The target was the protein MIX23 from Strongyloididae, or possibly one domain of it. The binding site lay on two helical stretches and the short loop between them, a surface of basic and polar side chains interspersed with hydrophobic ones. The binder was a nanobody of 117 residues, numbered here sequentially rather than by an antibody scheme. All structures and outcomes were computed, with each predicted complex judged at its interface, and none was measured.

Target sequence: MSSVPVNCLDFQSFENALEKLRKNDDKVIFRLNCEIPTKSFSMKNNDVSSICSQIENEFKKLQQERYNIIERCLDENKKMYNDLSSKDSSNYELKNILNRIRLIKREKSVEEVIESQTQKLMSERCKKELYK

Starting nanobody: QVQLVESGGGLVQSGDSLRLSCTASGRSISTALVGWYRQAPGKRRELVADINSRGRPNYADSVKGRFTISRDNTKDTVYLQMNSLKPEDTAVYYCNADDWLEGEEYWGKGTQVTVSS

The two are predicted to dock like this:
Amino acid sequence: MSSVPVNCLDFQSFENALEKLRKNDDKVIFRLNCEIPTKSFSMKNNDVSSICSQIENEFKKLQQERYNIIERCLDENKKMYNDLSSKDSSNYELKNILNRIRLIKREKSVEEVIESQTQKLMSERCKKELYK
Amino acid sequence: QVQLVESGGGLVQSGDSLRLSCTASGRSISTALVGWYRQAPGKRRELVADINSRGRPNYADSVKGRFTISRDNTKDTVYLQMNSLKPEDTAVYYCNADDWLEGEEYWGKGTQVTVSS
């Protein structure tokens, strides 16, 4: 069981869970800053490489957890839309589900930006410092 | 990518009728929830009527009994028949198509309806 408890049919519940999970990146960034000082020539290449590998793996695990919740909630809302549509539910309910799907897709786009920013951070902190 | 084109707007007198058409190109809207929204100067855009993929209509209270929404999926077109028009119906009317299966929410450019007293 890898999921954070979330009610996918309540956007506030989804948004709150995703926000909490995204804040876990701050702990990993703090660890990066503490373990790989920006101006230290006293660290060995093997030590930096090992720490950077661990930190990259931590980011990947956190990113995968957020991606899994986003995809699950998209799937649940799409299934709900199809189910209610087949039952002749009101157009208001259908529109609310469509709006929620659109909001979740927007959060997926935000996640892609976060992933790109993290890749840039790791490139700047781990590769350049190793060769200087 | 869906492009929506509205037509049928114009200047009419109170009590007249107009029929708006919204025609899609690029992709079918047969599975979409399609709606007409309107926006008068200085007001927020409001739902006028929508129709789901199974043909179930829904109307704002202000237009019930006067307006009829319908769809013709063979032409990828949704119609809004507007009868007994009032000056309060004056607005830009926008077509909206919303279908998570085929893409995002789409809006047309709008067509002006002006009802003089």

At the start, the binder's CDR2 gathered around target N91, and L33 of CDR1 lay against target N91, K95 and L98. In CDR3, D98 and E105 formed salt bridges with target K95 and R102, while W100 rested on target K78, Y81, L98 and I101. Each design was built from and compared with the best so far, termed the reference.

The first design, R54T in CDR2, scored below the reference. The arginine had only grazed target S85 and S86, yet with threonine the complex could not be modelled with confidence. Such light contact did not explain the decline.

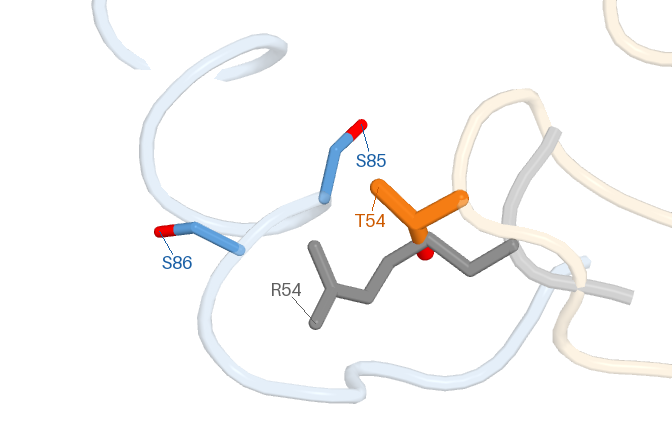
R54T beside target S85 and S86, with the old side chain in gray, the new one in orange and target residues in blue. Each close-up shows one of several predicted models, with close polar atoms joined by dashes; the discussion ignores those that don't recur across predictions.

T31N/P57Q/W100Y/E102K was expected to be a stronger binder and became the reference. The tyrosine kept the tryptophan's packing on target K78 and Y81 but gave up L98 and I101. Binder K102 made a backbone hydrogen bond to target K105, where the glutamate had made no steady contact, and binder L101 gained one to target K78. Positions 31 and 57 remained peripheral. Removing an acid near a basic surface was not an obvious advantage, and the gain could not be assigned to any one substitution.

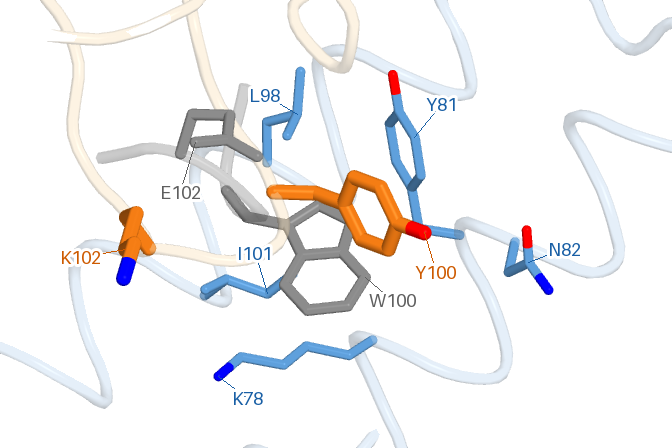
W100Y and E102K with target K78, Y81, N82, L98 and I101.

R56Y scored level with the reference, which was retained. The arginine had reached along the target loop, forming a salt bridge with D88 and packing on D88 and S89. The tyrosine instead packed on and hydrogen-bonded to target N91 in a different pose, which apparently compensated for the lost charge pair.

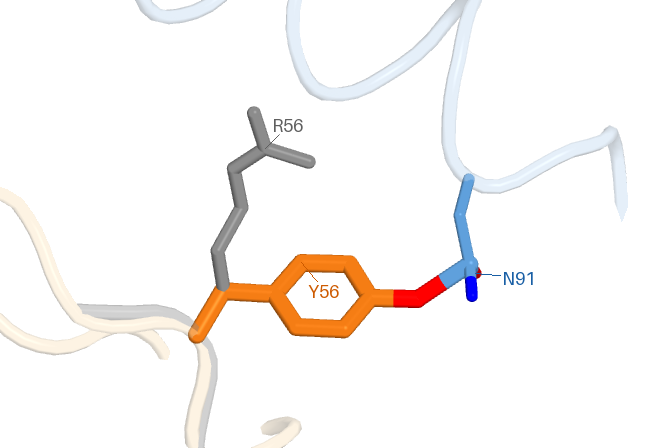
R56Y near target N91, with the old binder laid onto the new pose.

D50Y/D99E/G103Q/E105R scored far below the reference and yielded no reliable pose. Binder D50 had hydrogen-bonded to target N91, and binder E105 had paired with target K95 and R102. An arginine facing those basic residues would plausibly be repelled, although the added bulk at positions 50, 99 and 103 might also have contributed.

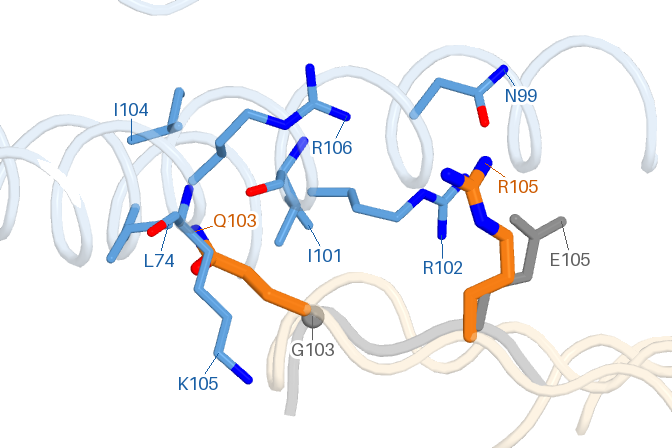
E105R and G103Q near target I101, R102 and K105, with the variant laid onto the earlier pose.

With N58D alone, the nanobody was expected to be a stronger binder, and this design became the reference. The asparagine had simply packed against target N91. The aspartate kept that contact and added a hydrogen bond to the N91 backbone, while binder D50 also gained a backbone hydrogen bond with N91. A carboxylate is a good acceptor for an exposed backbone amide, which probably accounted for the gain.

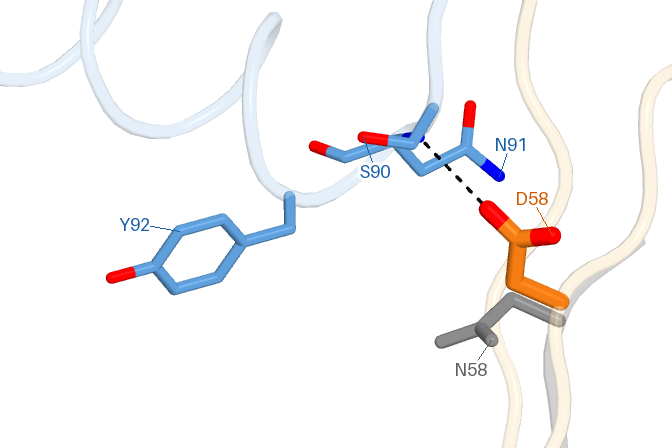
N58D with target S90, N91 and Y92.

L33F was expected to be a much weaker binder. The phenylalanine touched the same target residues as the leucine, N91, K95 and L98, but the surrounding polar network changed. Both newly gained hydrogen bonds to N91 disappeared, as did the bond from binder N96 to target K95, which now paired with binder D50. The ring seemed too large for this central position.

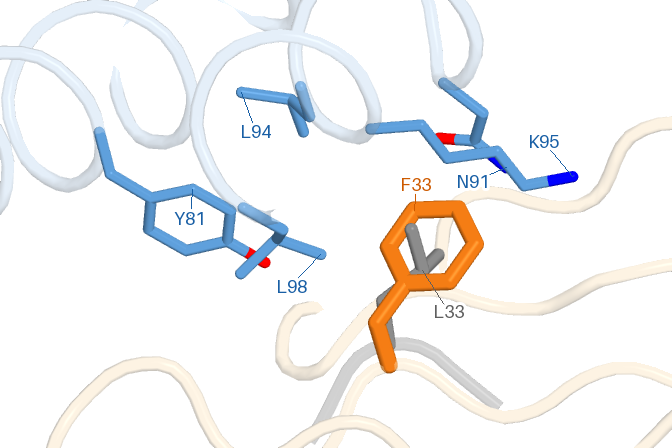
L33F with target Y81, N91, L94, K95 and L98.

R56M/L101S scored about the same as the reference and was not carried forward. In an altered pose, the methionine exchanged the arginine's loop contacts for packing on target N91, L94 and K95. The serine lost the leucine's backbone hydrogen bond to target K78 and only brushed N82. As with tyrosine, a sizeable uncharged residue at position 56 appeared to find an alternative fit.

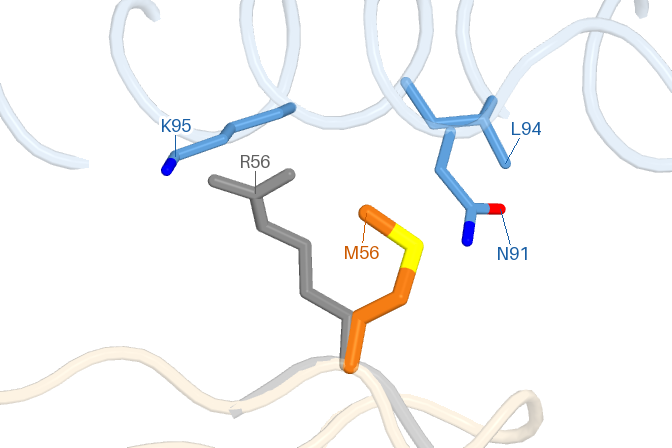
R56M with target N91, L94 and K95, with the old binder laid onto the new pose.

D98G left the score essentially unchanged, and the reference stood. Glycine gave up the aspartate's salt bridges with target K95 and R102 and most of its contact with target L98. K95 also lost binder N96 and E105 as partners but engaged Y37 and D50 instead. This exchange around the flexible lysine may have offset the losses.

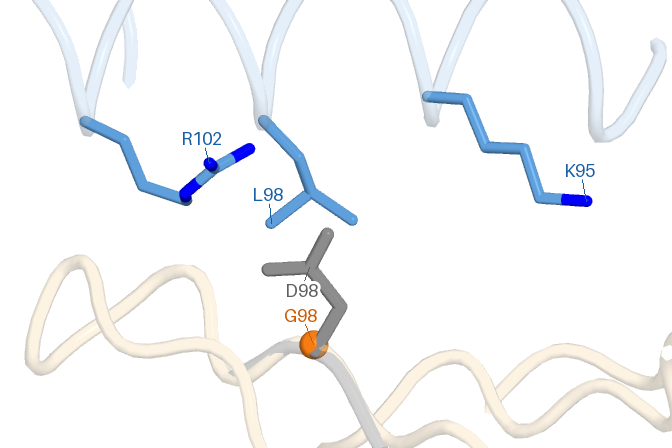
D98G with target K95, L98 and R102.

I51L/D58T/D98S/G103D fell far below the reference, with no trustworthy pose. It removed both the carboxylate that bonded to the target N91 backbone and the one that paired with K95 and R102. It also placed a side chain at binder position 103, where glycine had lain close to target I101, R102 and K105. Crowding there was possible, but the substitutions could not be separated.

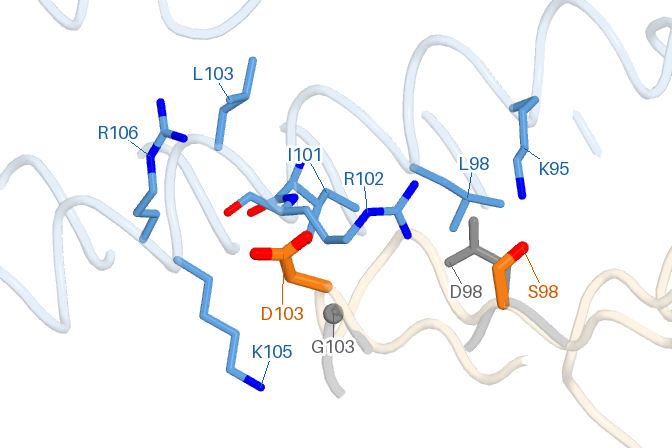
G103D and D98S near target K95, L98, R102 and K105, with the variant laid onto the earlier pose.

D58S/Y100D was expected to be a weaker binder. Serine scarcely reached target N91, and the hydrogen bonds to it from position 58 and through the backbone at D50 were lost, in effect undoing N58D. Aspartate at position 100 retained contact with target Y81 but not K78, and binder E104 lost a salt bridge with target K105. Either end of the interface could have been responsible.

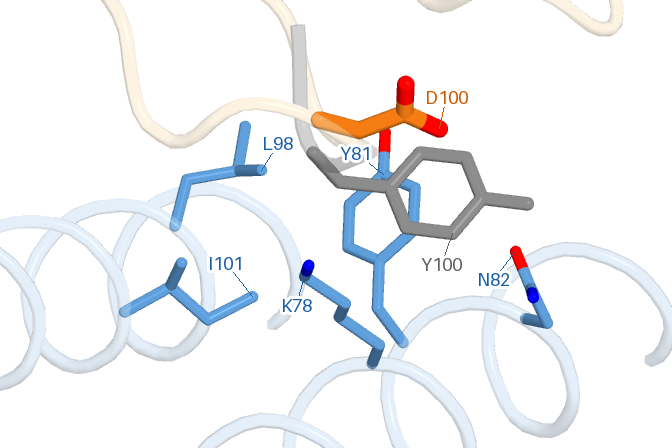
Y100D with target K78, Y81, N82, L98 and I101.

N52L/R56N/D58N/D98E scored far below the reference, and its placement on the target was uncertain. Binder N52, R56 and D58 had all hydrogen-bonded to target N91, and leucine at position 52 could not do so through its side chain. Altering so much of this cluster, while lengthening the acid at position 98, probably exceeded what the interface could absorb.

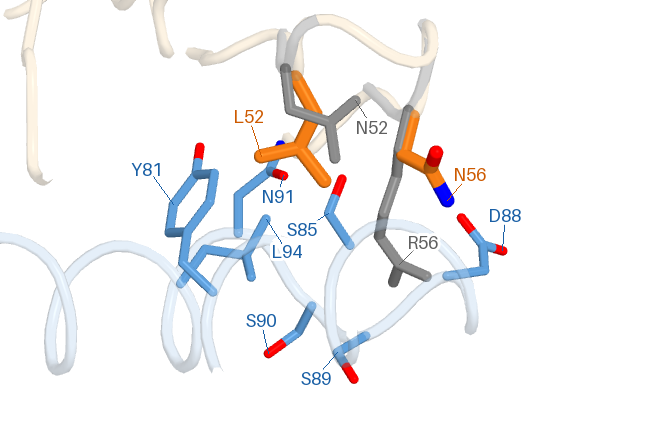
R56N and N52L near target D88, S89, N91 and L94, with the variant laid onto the earlier pose.

I51L/Y100S scored above the reference and replaced it. Position 51 still made only marginal contact with target N91, but CDR3 rearranged. The serine left the tyrosine's place on target K78 and Y81, packed on L98, hydrogen-bonded to R102 and made a backbone hydrogen bond to K105. Binder L101 now packed on target K78, Y81 and L98, while binder K102 and E104 lost their bonds to K105. Removing the ring seemed to let the neighbouring leucine fill this largely nonpolar patch, though a contribution from I51L could not be excluded.

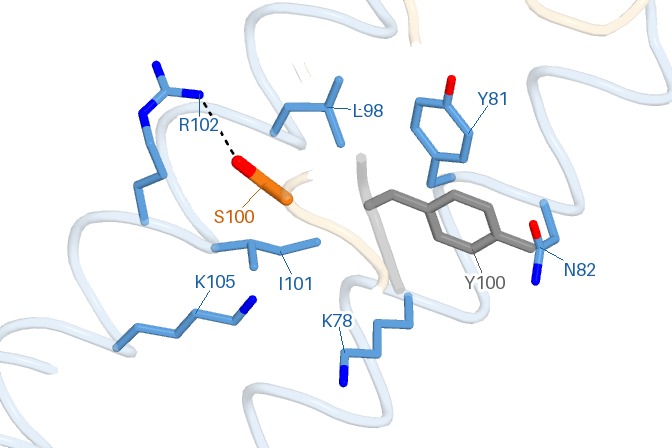
Y100S with target K78, Y81, L98, R102 and K105.

For L33I/L101I, the expectation was a weaker binder. At position 33, isoleucine kept target N91 and K95 but traded L98 for L94. At position 101 it lost the contacts with target K78, Y81 and L98 and only grazed K105, while binder S100 and G103 lost hydrogen bonds to target R102 and K105, respectively. Branching close to the backbone may have disturbed the loop, although neither substitution was tested alone.

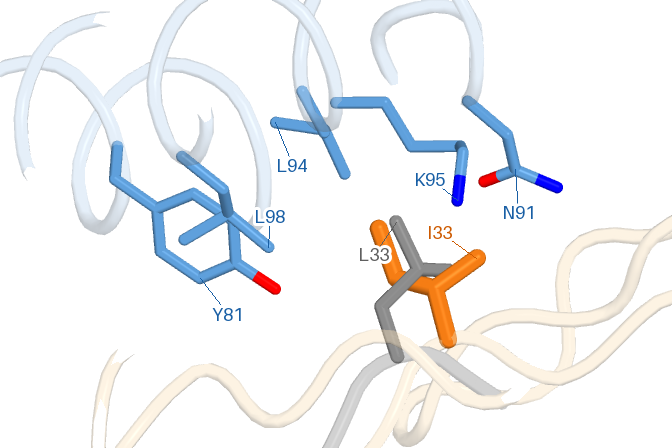
L33I with target Y81, N91, L94, K95 and L98.

R56S scored below the reference. Serine preserved the backbone hydrogen bond to target N91 but lost the salt bridge with D88 and the packing along S89, S90 and N91. Unlike tyrosine or methionine, it was presumably too short to supply replacement contacts.

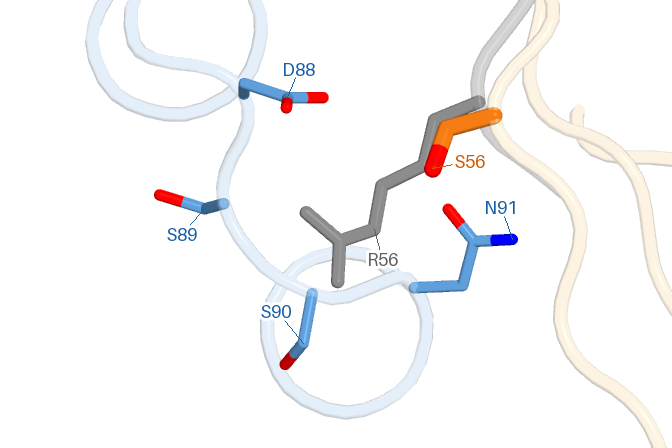
R56S with target D88, S89, S90 and N91.

D98H was expected to be a far weaker binder. The histidine packed on target K95 and L98 without the aspartate's salt bridges, K95 shifted to binder Y37 and D50, and binder S100 lost contact with target L98. Glycine had caused a similar shift of K95 at no cost in an earlier reference, so lost charge alone was an unlikely explanation. The ring's bulk beside basic residues was a more plausible one.

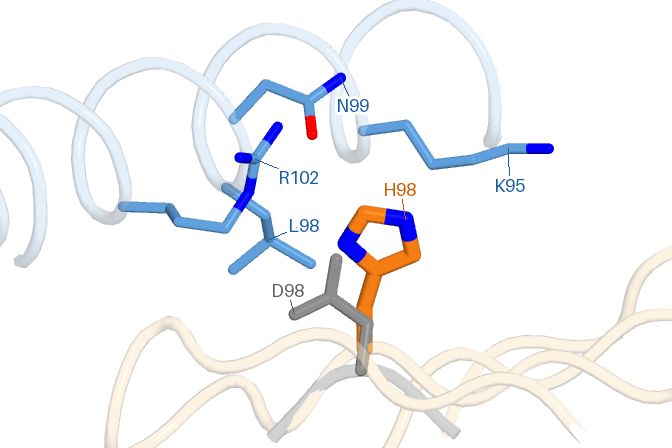
D98H with target K95, L98, N99 and R102.

The best design was therefore the one obtained with I51L/Y100S, which differed from the start by T31N/I51L/P57Q/N58D/W100S/E102K. It scored far above the starting nanobody, and its interface was predicted with confidence.

Final nanobody: QVQLVESGGGLVQSGDSLRLSCTASGRSISNALVGWYRQAPGKRRELVADLNSRGRQDYADSVKGRFTISRDNTKDTVYLQMNSLKPEDTAVYYCNADDSLKGEEYWGKGTQVTVSS

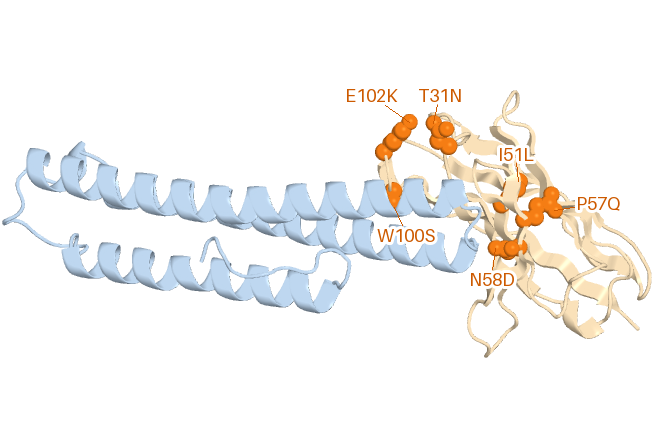
The final complex, with the target in pale blue, the binder in pale orange and side chains that differ from the start as orange spheres.

Overall, the predictions favored a binder that surrounded target N91 with hydrogen-bonding groups from D50, N52 and D58, the last being the only gain traced to a single substitution. They favored keeping arginine at position 54, and a long side chain at 56, where arginine reached target D88 and tyrosine or methionine was tolerated in another pose. Leucines at binder positions 33 and 101 covered target L98 and its neighbours, with a small polar residue at 100 and glycine at 103 lying against the helix. Binder D98 and E105 complemented target K95 and R102, although D98 could give way to glycine. The clearest things to avoid were rings at positions 33 and 98 and a short residue at 56. Evidence from combined substitutions also argued against a positive charge at 105, isoleucine in place of the two leucines, and wholesale changes around target N91.